# Exploring substitutions in a minibinder against a DUF4232 protein

The target is a DUF4232 domain-containing protein from Streptomycetaceae.

Target sequence: MKASETSGTTGGNSGTSDSNTNNTGAKTAIAGCAEDALAVSATKEPPDSKEARHLLITVQNVGNVKCNLYRYPHIRLGADAQTTVPVIEDSDPDPGKPVTIAPGEEAYAALLVSGGARDEYEAKSITLRLQGPKVGSDDSGPIDVTMPVKTLYADDGQLVTYWTTASGFALDFIMSK

Starting binder: NEAEIKQILTELIMTFREMIKIVKKFRKSGGSSSAERKEFYKKMRNKIMTQIMLLKKLRKLLQ

Modelled complex:
């Protein structure tokens, strides 16, 4: 029981129980990317398209440690948007696993701004929030993504893909639409 | 790749305009609270790093 208190003669077991410096978790987990550790852009696909209907969201880790991107970005098109852009469920390249990006590495999500011309509204902003590691955890603060055009014409057909390191994979889910 | 170059130039200009808006909003809010200053620095850093990323991509395209 109290090997510590009975060691009065030998300090051989002066091994204090280390405080709670025990290695909780045993391994260092990779943290989620902080919004201020990312450079973010939105580009038209193809670059010369007349409409900004198909966008590629690019993030680059500009911090000094690797970090995780979880599931998909929570995007709002327009300051008055009531909901986030729905995800294309089949676009998850590796279900159950985050996308880990080291400093300087990039990841992508493809964004379909409209599914057709019905019930179109003008969006003058793209707001992106990062999801936390568990479903339902709090999102990051907002990143105001610079728009590639002055105004996006969005509608209820808007969709976004999961994060991926392969931009072509992400784009395949929206270019057919 | 002329279209790609044009798009990056457009994004550089738009990002700069967003930075101006961030400064204007910060000045209007008074900038007195720690939270307001912290938010301003976060947003500005994000835009500066985006500019750097875009300039690097532009340089690569012009090679």
């Amino acid at each position: 029981m109290k090997a510590s208190e009975t060691s009065g003669t030998t300090g051989g077991n002066s091994g204090t129980s280390d405080s709670n410096t025990n290695n909780t978790g045993a391994k260092t987990a990779i943290a989620g990317c902080a919004e201020d550790a990312l450079a973010v852009s939105a580009t038209k696909e193809p670059p010369d398209s007349k409409e900004a209907r198909h966008l590629l969201i690019t993030v680059q880790n500009v911090g000094n440690v690797k970090c995780n991107l979880y599931r998909y970005p929570h995007i709002r098109l327009g300051a008055d948007a009531q909901t986030t852009v729905p995800v294309i469920e089949d676009s998850d390249p590796d279900p159950g696993k985050p996308v880990t990006i080291a400093p300087g590495e990039e990841a992508y999500a493809a964004l379909l701004v409209s599914g057709g011309a019905r019930d179109e509204y003008e969006a003058k902003s793209i707001t992106l929030r990062l999801q936390g590691p568990k479903v339902g955890s709090d999102d990051s603060g907002p990143i105001d993504v610079t728009m590639p055009v002055k105004t996006l014409y969005a509608d209820d057909g808007q969709l976004v893909t999961y994060w991926t390191t392969a931009s072509g994979f992400a784009l395949d889910f929206i270019m057919s639409k | 790749n002329e279209a790609e170059i044009k798009q990056i130039l457009t994004e550089l200009i738009m990002t700069f305009r967003e930075m101006i808006k961030i400064v204007k909003k910060f000045r209007k809010s008074g900038g007195s609270s720690s939270a307001e200053r912290k938010e301003f620095y976060k947003k500005m850093r994000n835009k500066i790093m985006t500019q750097i990323m875009l300039l690097k991509k532009l340089r690569k395209l012009l090679q």

All structures and binding changes described here are computational predictions rather than experimental observations.

## Thr15Val

Problem: In the binder's first helix, Thr15 hydrogen-bonds to target Thr146. What verdict would you give Thr15Val?

Solution: Favourable; predicted binding goes up, and this mutant becomes the current lead. Val15 rests against Thr146, and binder Met14 gains contact with target Lys150. Nonpolar packing may suit this spot better than a hydrogen bond.

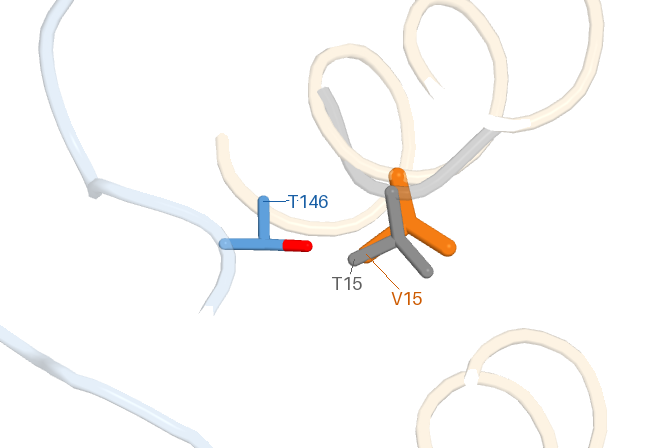
Thr15Val beside target Thr146, with the old side chain gray, the new one orange and target residues blue. Each close-up shows one of several predicted models, with close polar atoms joined by dashes; the description keeps to bonds found in a majority of the models.

## Met14Thr + Thr50Arg

Problem: Binder Met14 touches target Val149 and Lys150, while Thr50, in the binder's second helix, hydrogen-bonds to the target's Val40 backbone. If we make Met14Thr + Thr50Arg, do we lose affinity?

Solution: Yes, predicted affinity falls sharply, and no reliable binding mode emerges. Arginine may crowd the target strand, though losing methionine could also matter.

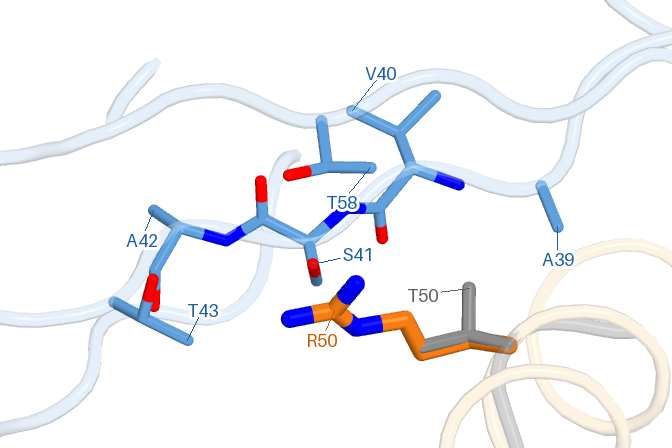
Thr50Arg, overlaid on the earlier pose, near target Ala39 to Thr43.

## Glu11Asp + Arg45Ile

Problem: Binder Glu11 grazes target Ser41, Ala42 and Thr146 to Pro148; binder Arg45 hydrogen-bonds to the target's Asp36 backbone. Judge Glu11Asp + Arg45Ile: does binding drop?

Solution: Yes, predicted binding drops steeply, leaving the binder's placement uncertain. Isoleucine's side chain cannot hydrogen-bond, a possible cause, but neither substitution is tested alone.

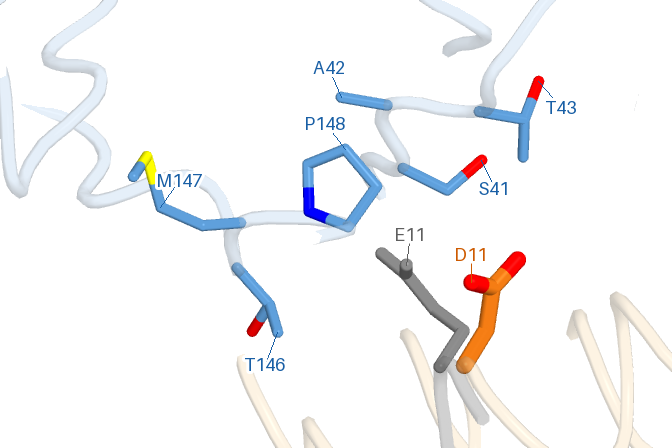
Glu11Asp near target Ser41, Ala42 and Pro148.

## Glu11Lys + Lys57Glu

Problem: Binder Glu11 only brushes the target, whereas binder Lys57 forms a salt bridge with target Glu106. Does Glu11Lys + Lys57Glu strengthen binding?

Solution: No, modelled binding gets much weaker, with no dependable pose. Glu57 might repel Glu106, and Lys11 might fit poorly near target Pro148.

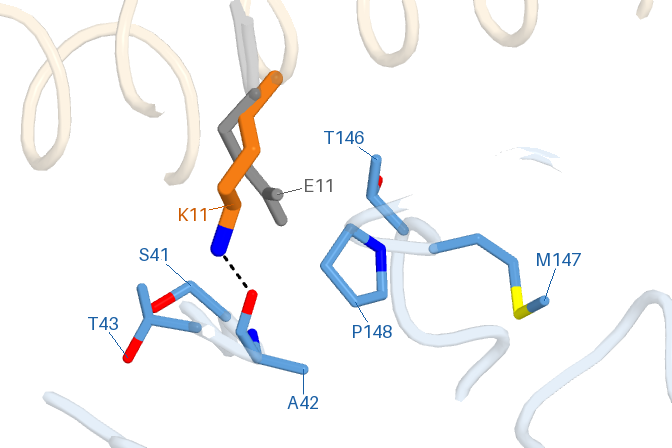
Glu11Lys near target Ser41, Thr146 and Pro148.

## Glu11Leu + Met53Leu

Problem: Binder Glu11 skims target Pro148 and its surroundings; binder Met53 covers target Ala39, Val40, Ser41 and Gln60. What is your verdict on Glu11Leu + Met53Leu?

Solution: Favourable; computed binding rises, and both substitutions join the current lead. Leu11 settles against Pro148, while Leu53 retains Ala39 and Gln60. Replacing a charge with hydrocarbon beside proline plausibly helps, although either substitution could drive the gain.

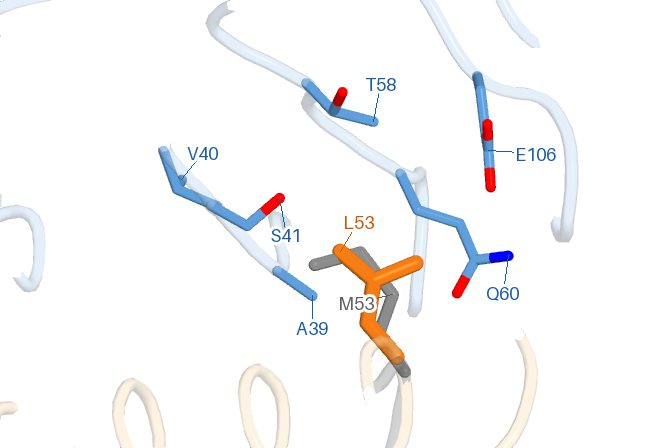
Met53Leu near target Ala39, Val40, Ser41 and Gln60.

## Val15Ile

Problem: Binder Val15 leans on target Thr146. If we make Val15Ile, do we lose affinity?

Solution: No, predicted affinity is kept. Ile15 touches the same residue, so its extra carbon seems to add little. The current lead keeps valine.

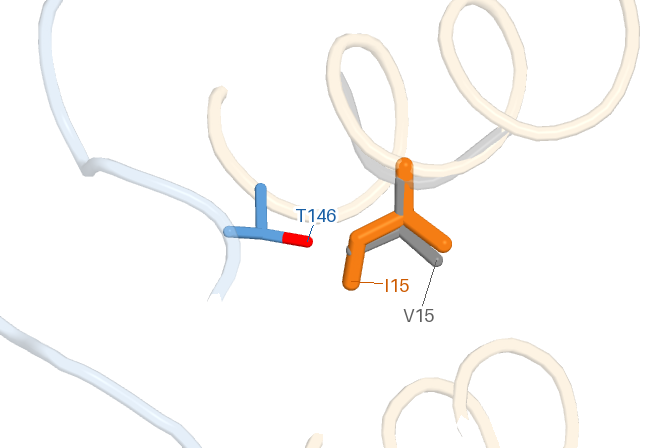
Val15Ile beside target Thr146.

## Glu18Lys

Problem: Binder Glu18 lies against target Thr146 and hydrogen-bonds to it. Judge Glu18Lys: does binding drop?

Solution: Yes, predicted binding drops heavily, and the binder cannot be placed reliably. Lysine's side chain cannot accept a hydrogen bond as glutamate's does, and the charge reversal may add to the cost.

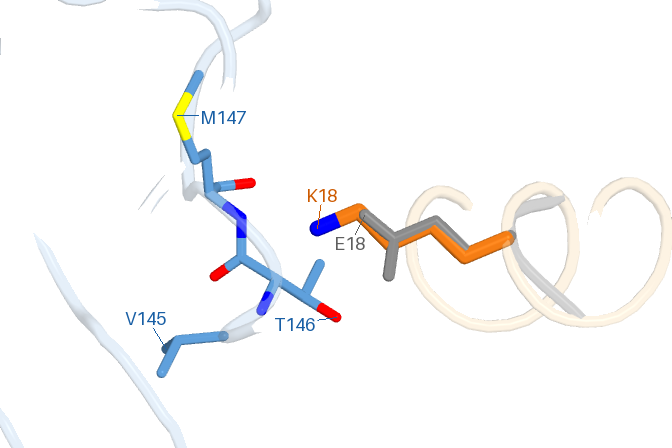
Glu18Lys, overlaid on the earlier pose, near target Val145 to Met147.

## Ala3Val + Lys47Arg

Problem: Binder Ala3 touches target Asp48; binder Lys47 hydrogen-bonds to the target's Asp144 backbone and Thr146. Does Ala3Val + Lys47Arg strengthen binding?

Solution: No, modelled binding gets far weaker. Neither new residue holds a stable contact, and binder Gln7 and Met14 lose their packing against target Lys44 and Val149, respectively. One or both larger side chains may displace the binder.

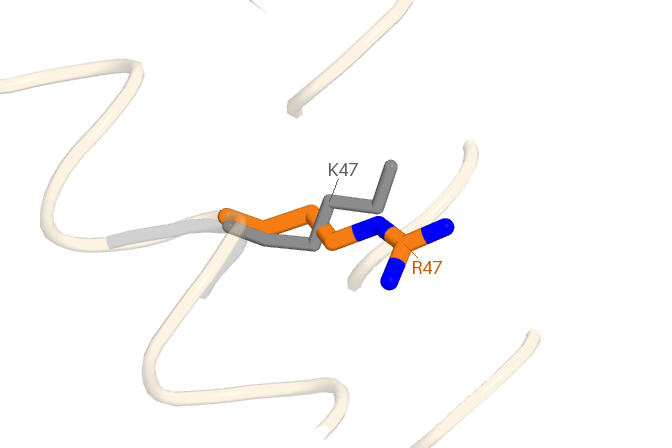
Lys47Arg, with the old binder overlaid on the new pose and no target residue close enough to draw.

## Met14Phe + Leu54Lys

Problem: Binder Met14 contacts target Val149, and binder Leu54 grazes target Ser41. How would you rate Met14Phe + Leu54Lys?

Solution: Unfavourable; predicted binding goes far down, without a trustworthy pose. The rigid ring may not fit where methionine does, or lysine may disturb the binder's own packing.

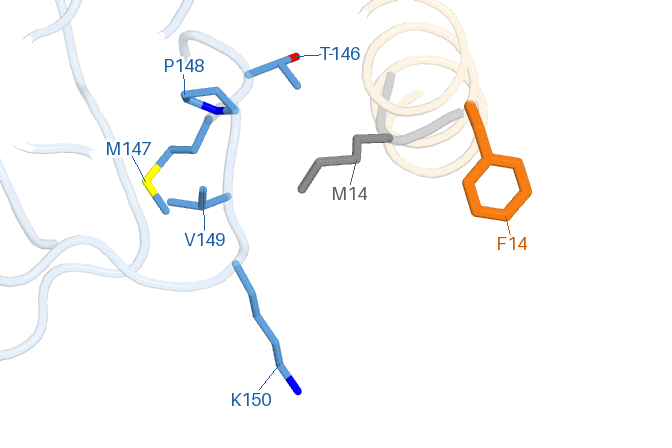
Met14Phe, overlaid on the earlier pose, near target Thr146 to Lys150.

## Leu11Phe + Leu53Ala

Problem: Binder Leu11 meets target Pro148, and binder Leu53 meets target Ala39 and Gln60. Does Leu11Phe + Leu53Ala cost us affinity?

Solution: Yes, computed affinity falls greatly. Phe11 reaches target Ser41, Thr146 and Pro148, but Ala53 hardly reaches leucine's partners, and binder Met49 loses target Ala39. Lost packing along the second helix may outweigh the ring's added contacts, or the ring itself may shift the binder.

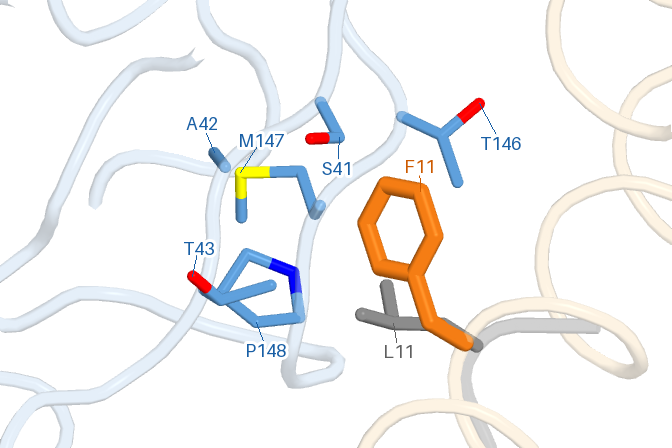
Leu11Phe near target Ser41, Thr146 and Pro148.

## Met49Leu

Problem: Binder Met49, in the second helix, sits against target Ala39 and Val62. Judge Met49Leu: does binding drop?

Solution: No, predicted binding climbs, and Leu49 enters the current lead. It keeps both partners, while binder Lys56 gains a hydrogen bond to target Gln60 and binder Lys57 now touches target Thr58. The more compact leucine may seat the helix better on this nonpolar patch.

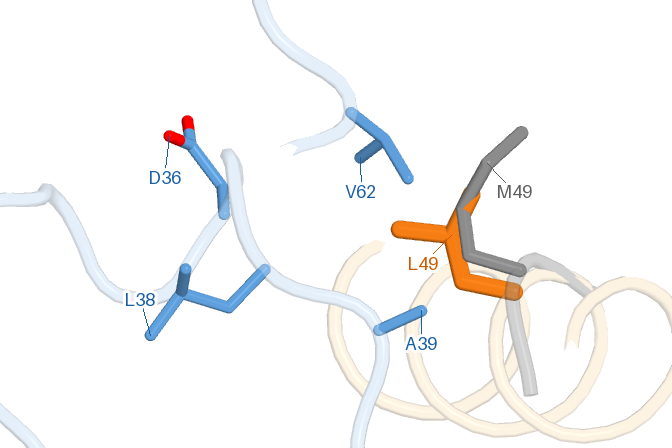
Met49Leu near target Ala39 and Val62.

## Asn46Gln

Problem: Binder Asn46 lightly contacts target Ile143 and Asp144. Does Asn46Gln strengthen binding?

Solution: No, predicted binding stays about the same, so asparagine remains. The longer glutamine rests on Ile143, apparently to little benefit.

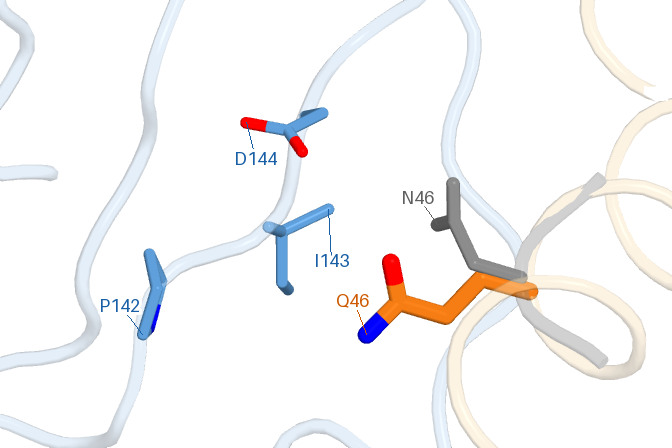
Asn46Gln near target Pro142, Ile143 and Asp144.

## Glu36Ile

Problem: Binder Glu36, in the second helix, has no lasting target contact. What verdict would you give Glu36Ile?

Solution: Neutral; modelled binding is flat, and the substitution is not kept. Isoleucine also finds no partner, probably because it lies outside the interface.

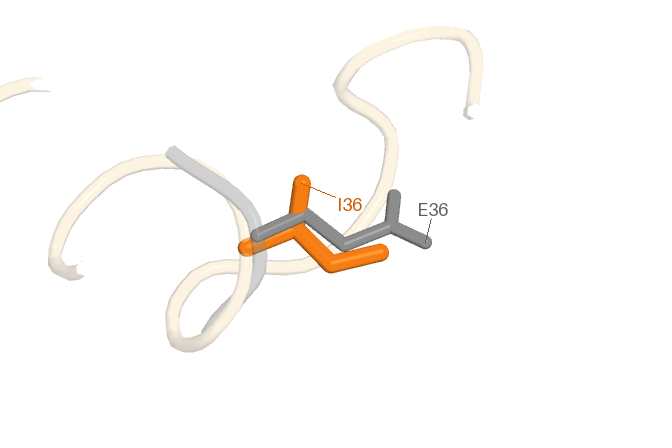
Glu36Ile, with no target residue near enough to show.

## Arg37Val

Problem: Neighbouring binder Arg37 also lacks a consistent target partner. If we make Arg37Val, do we lose affinity?

Solution: No, affinity is predicted to hold. Valine likewise stays clear of the target, and the current lead is unchanged.

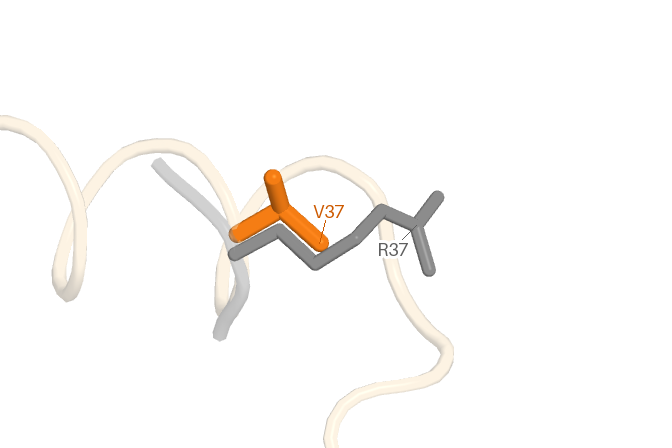
Arg37Val, with no target residue within drawing range.

## Met19Lys + Lys57Arg

Problem: Binder Met19, in the first helix, makes no persistent target contact; binder Lys57 touches target Thr58. Judge Met19Lys + Lys57Arg: does binding drop?

Solution: Yes, computed binding drops sharply, with no convincing placement. A charge at position 19 might destabilize the binder's fold, or arginine might fit poorly at the interface.

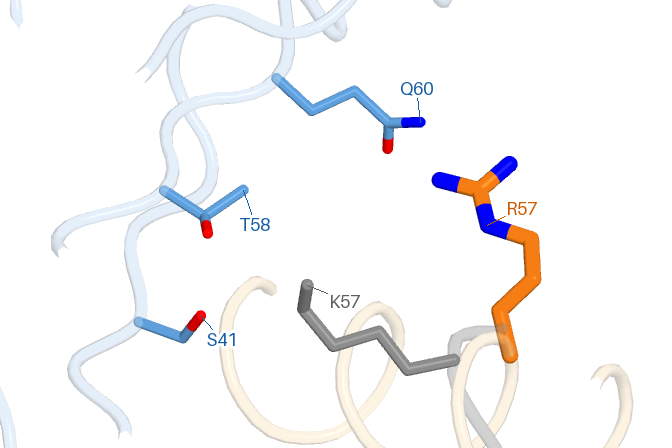
Lys57Arg, overlaid on the earlier pose, near target Ser41, Thr58 and Gln60.

## Leu11Arg

Problem: Binder Leu11 presses against target Pro148. Does Leu11Arg strengthen binding?

Solution: No, predicted binding gets much weaker, and the pose becomes uncertain. This single substitution suggests that a long, positively charged side chain is poorly suited to the space beside the proline ring.

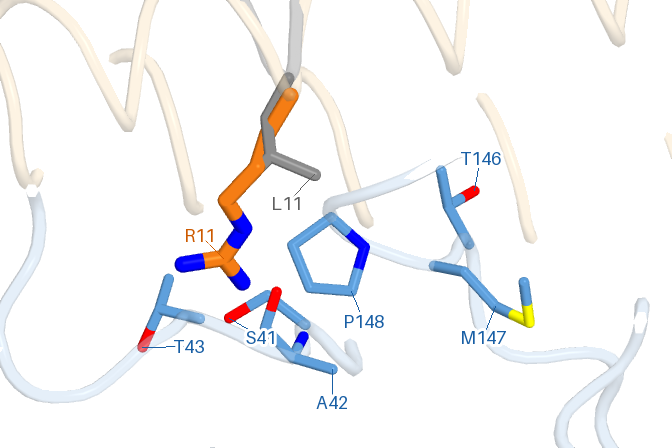
Leu11Arg, overlaid on the earlier pose, near target Ser41, Thr146 and Pro148.

## Arg45His

Problem: Binder Arg45 touches target Asp36 and hydrogen-bonds to its backbone. What is your verdict on Arg45His?

Solution: Neutral; predicted binding is level, and arginine stays. Histidine preserves both interactions, suggesting that hydrogen bonding matters more here than arginine's length or charge.

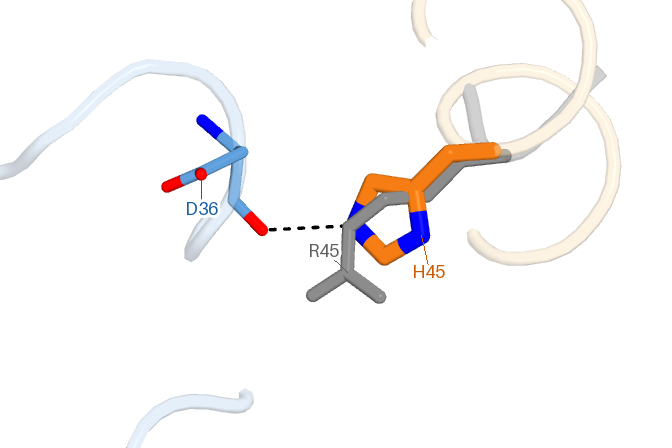
Arg45His beside target Asp36.

## Gly31Met + Ser33Gly

Problem: Gly31 and Ser33 occupy a binder loop, and neither steadily engages the target. If we make Gly31Met + Ser33Gly, do we lose affinity?

Solution: Yes, predicted affinity falls steeply, and no reliable pose is found. Target contacts do not explain this; the turn between the helices may depend on glycine at position 31.

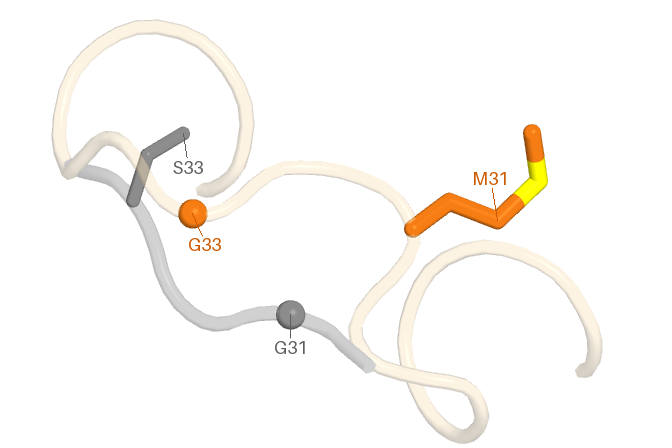
Gly31Met + Ser33Gly, overlaid on the earlier pose, with no target residue close enough to draw.

## Thr15Val + Glu11Leu + Met53Leu + Met49Leu

The best design carries these four substitutions. It is predicted to bind far better than the starting binder, with a confidently modelled interface.

Final binder: NEAEIKQILTLLIMVFREMIKIVKKFRKSGGSSSAERKEFYKKMRNKILTQILLLKKLRKLLQ

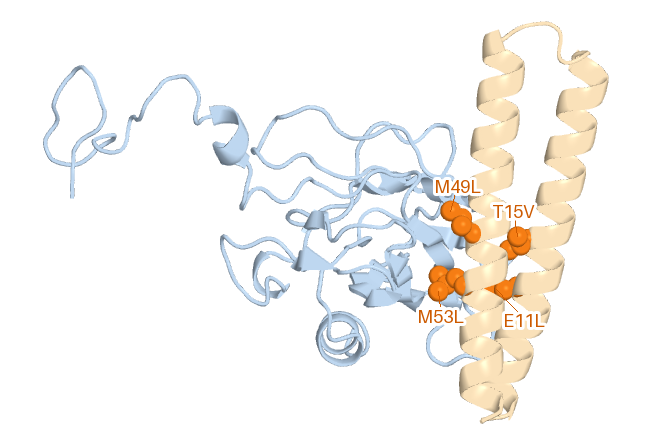
The final complex, with the target pale blue, the binder pale orange and the substituted side chains as orange spheres.

## What this target wants from a binder

The predictions favour medium-sized nonpolar side chains on two patches. On the binder's first helix, Leu11, Met14 and valine or isoleucine at 15 cover the target loop from Thr146 to Val149. On the second, Leu49 and Leu53 cover the target strands around Ala39, Gln60 and Val62.

They also favour keeping the surrounding hydrogen bonds: binder Glu18 and Lys47 to target Thr146, and binder Arg45 (or histidine), Lys47 and Thr50 to the target backbone. At the edges, binder Ala3, Glu4 and Gln7 meet the target around Lys44, Pro47 and Asp48, while binder Lys56 and Lys57 reach target Gln60 and Thr58. The substitutions tried at binder positions 36, 37 and 46 make little predicted difference.

The clearest things to avoid in the binder are arginine at 11 and lysine at 18. Paired substitutions, where the cause is less certain, also argue against arginine at 47 or 50, alanine at 53, replacing Met14, adding charge at 19 or 54, and altering the loop between the helices.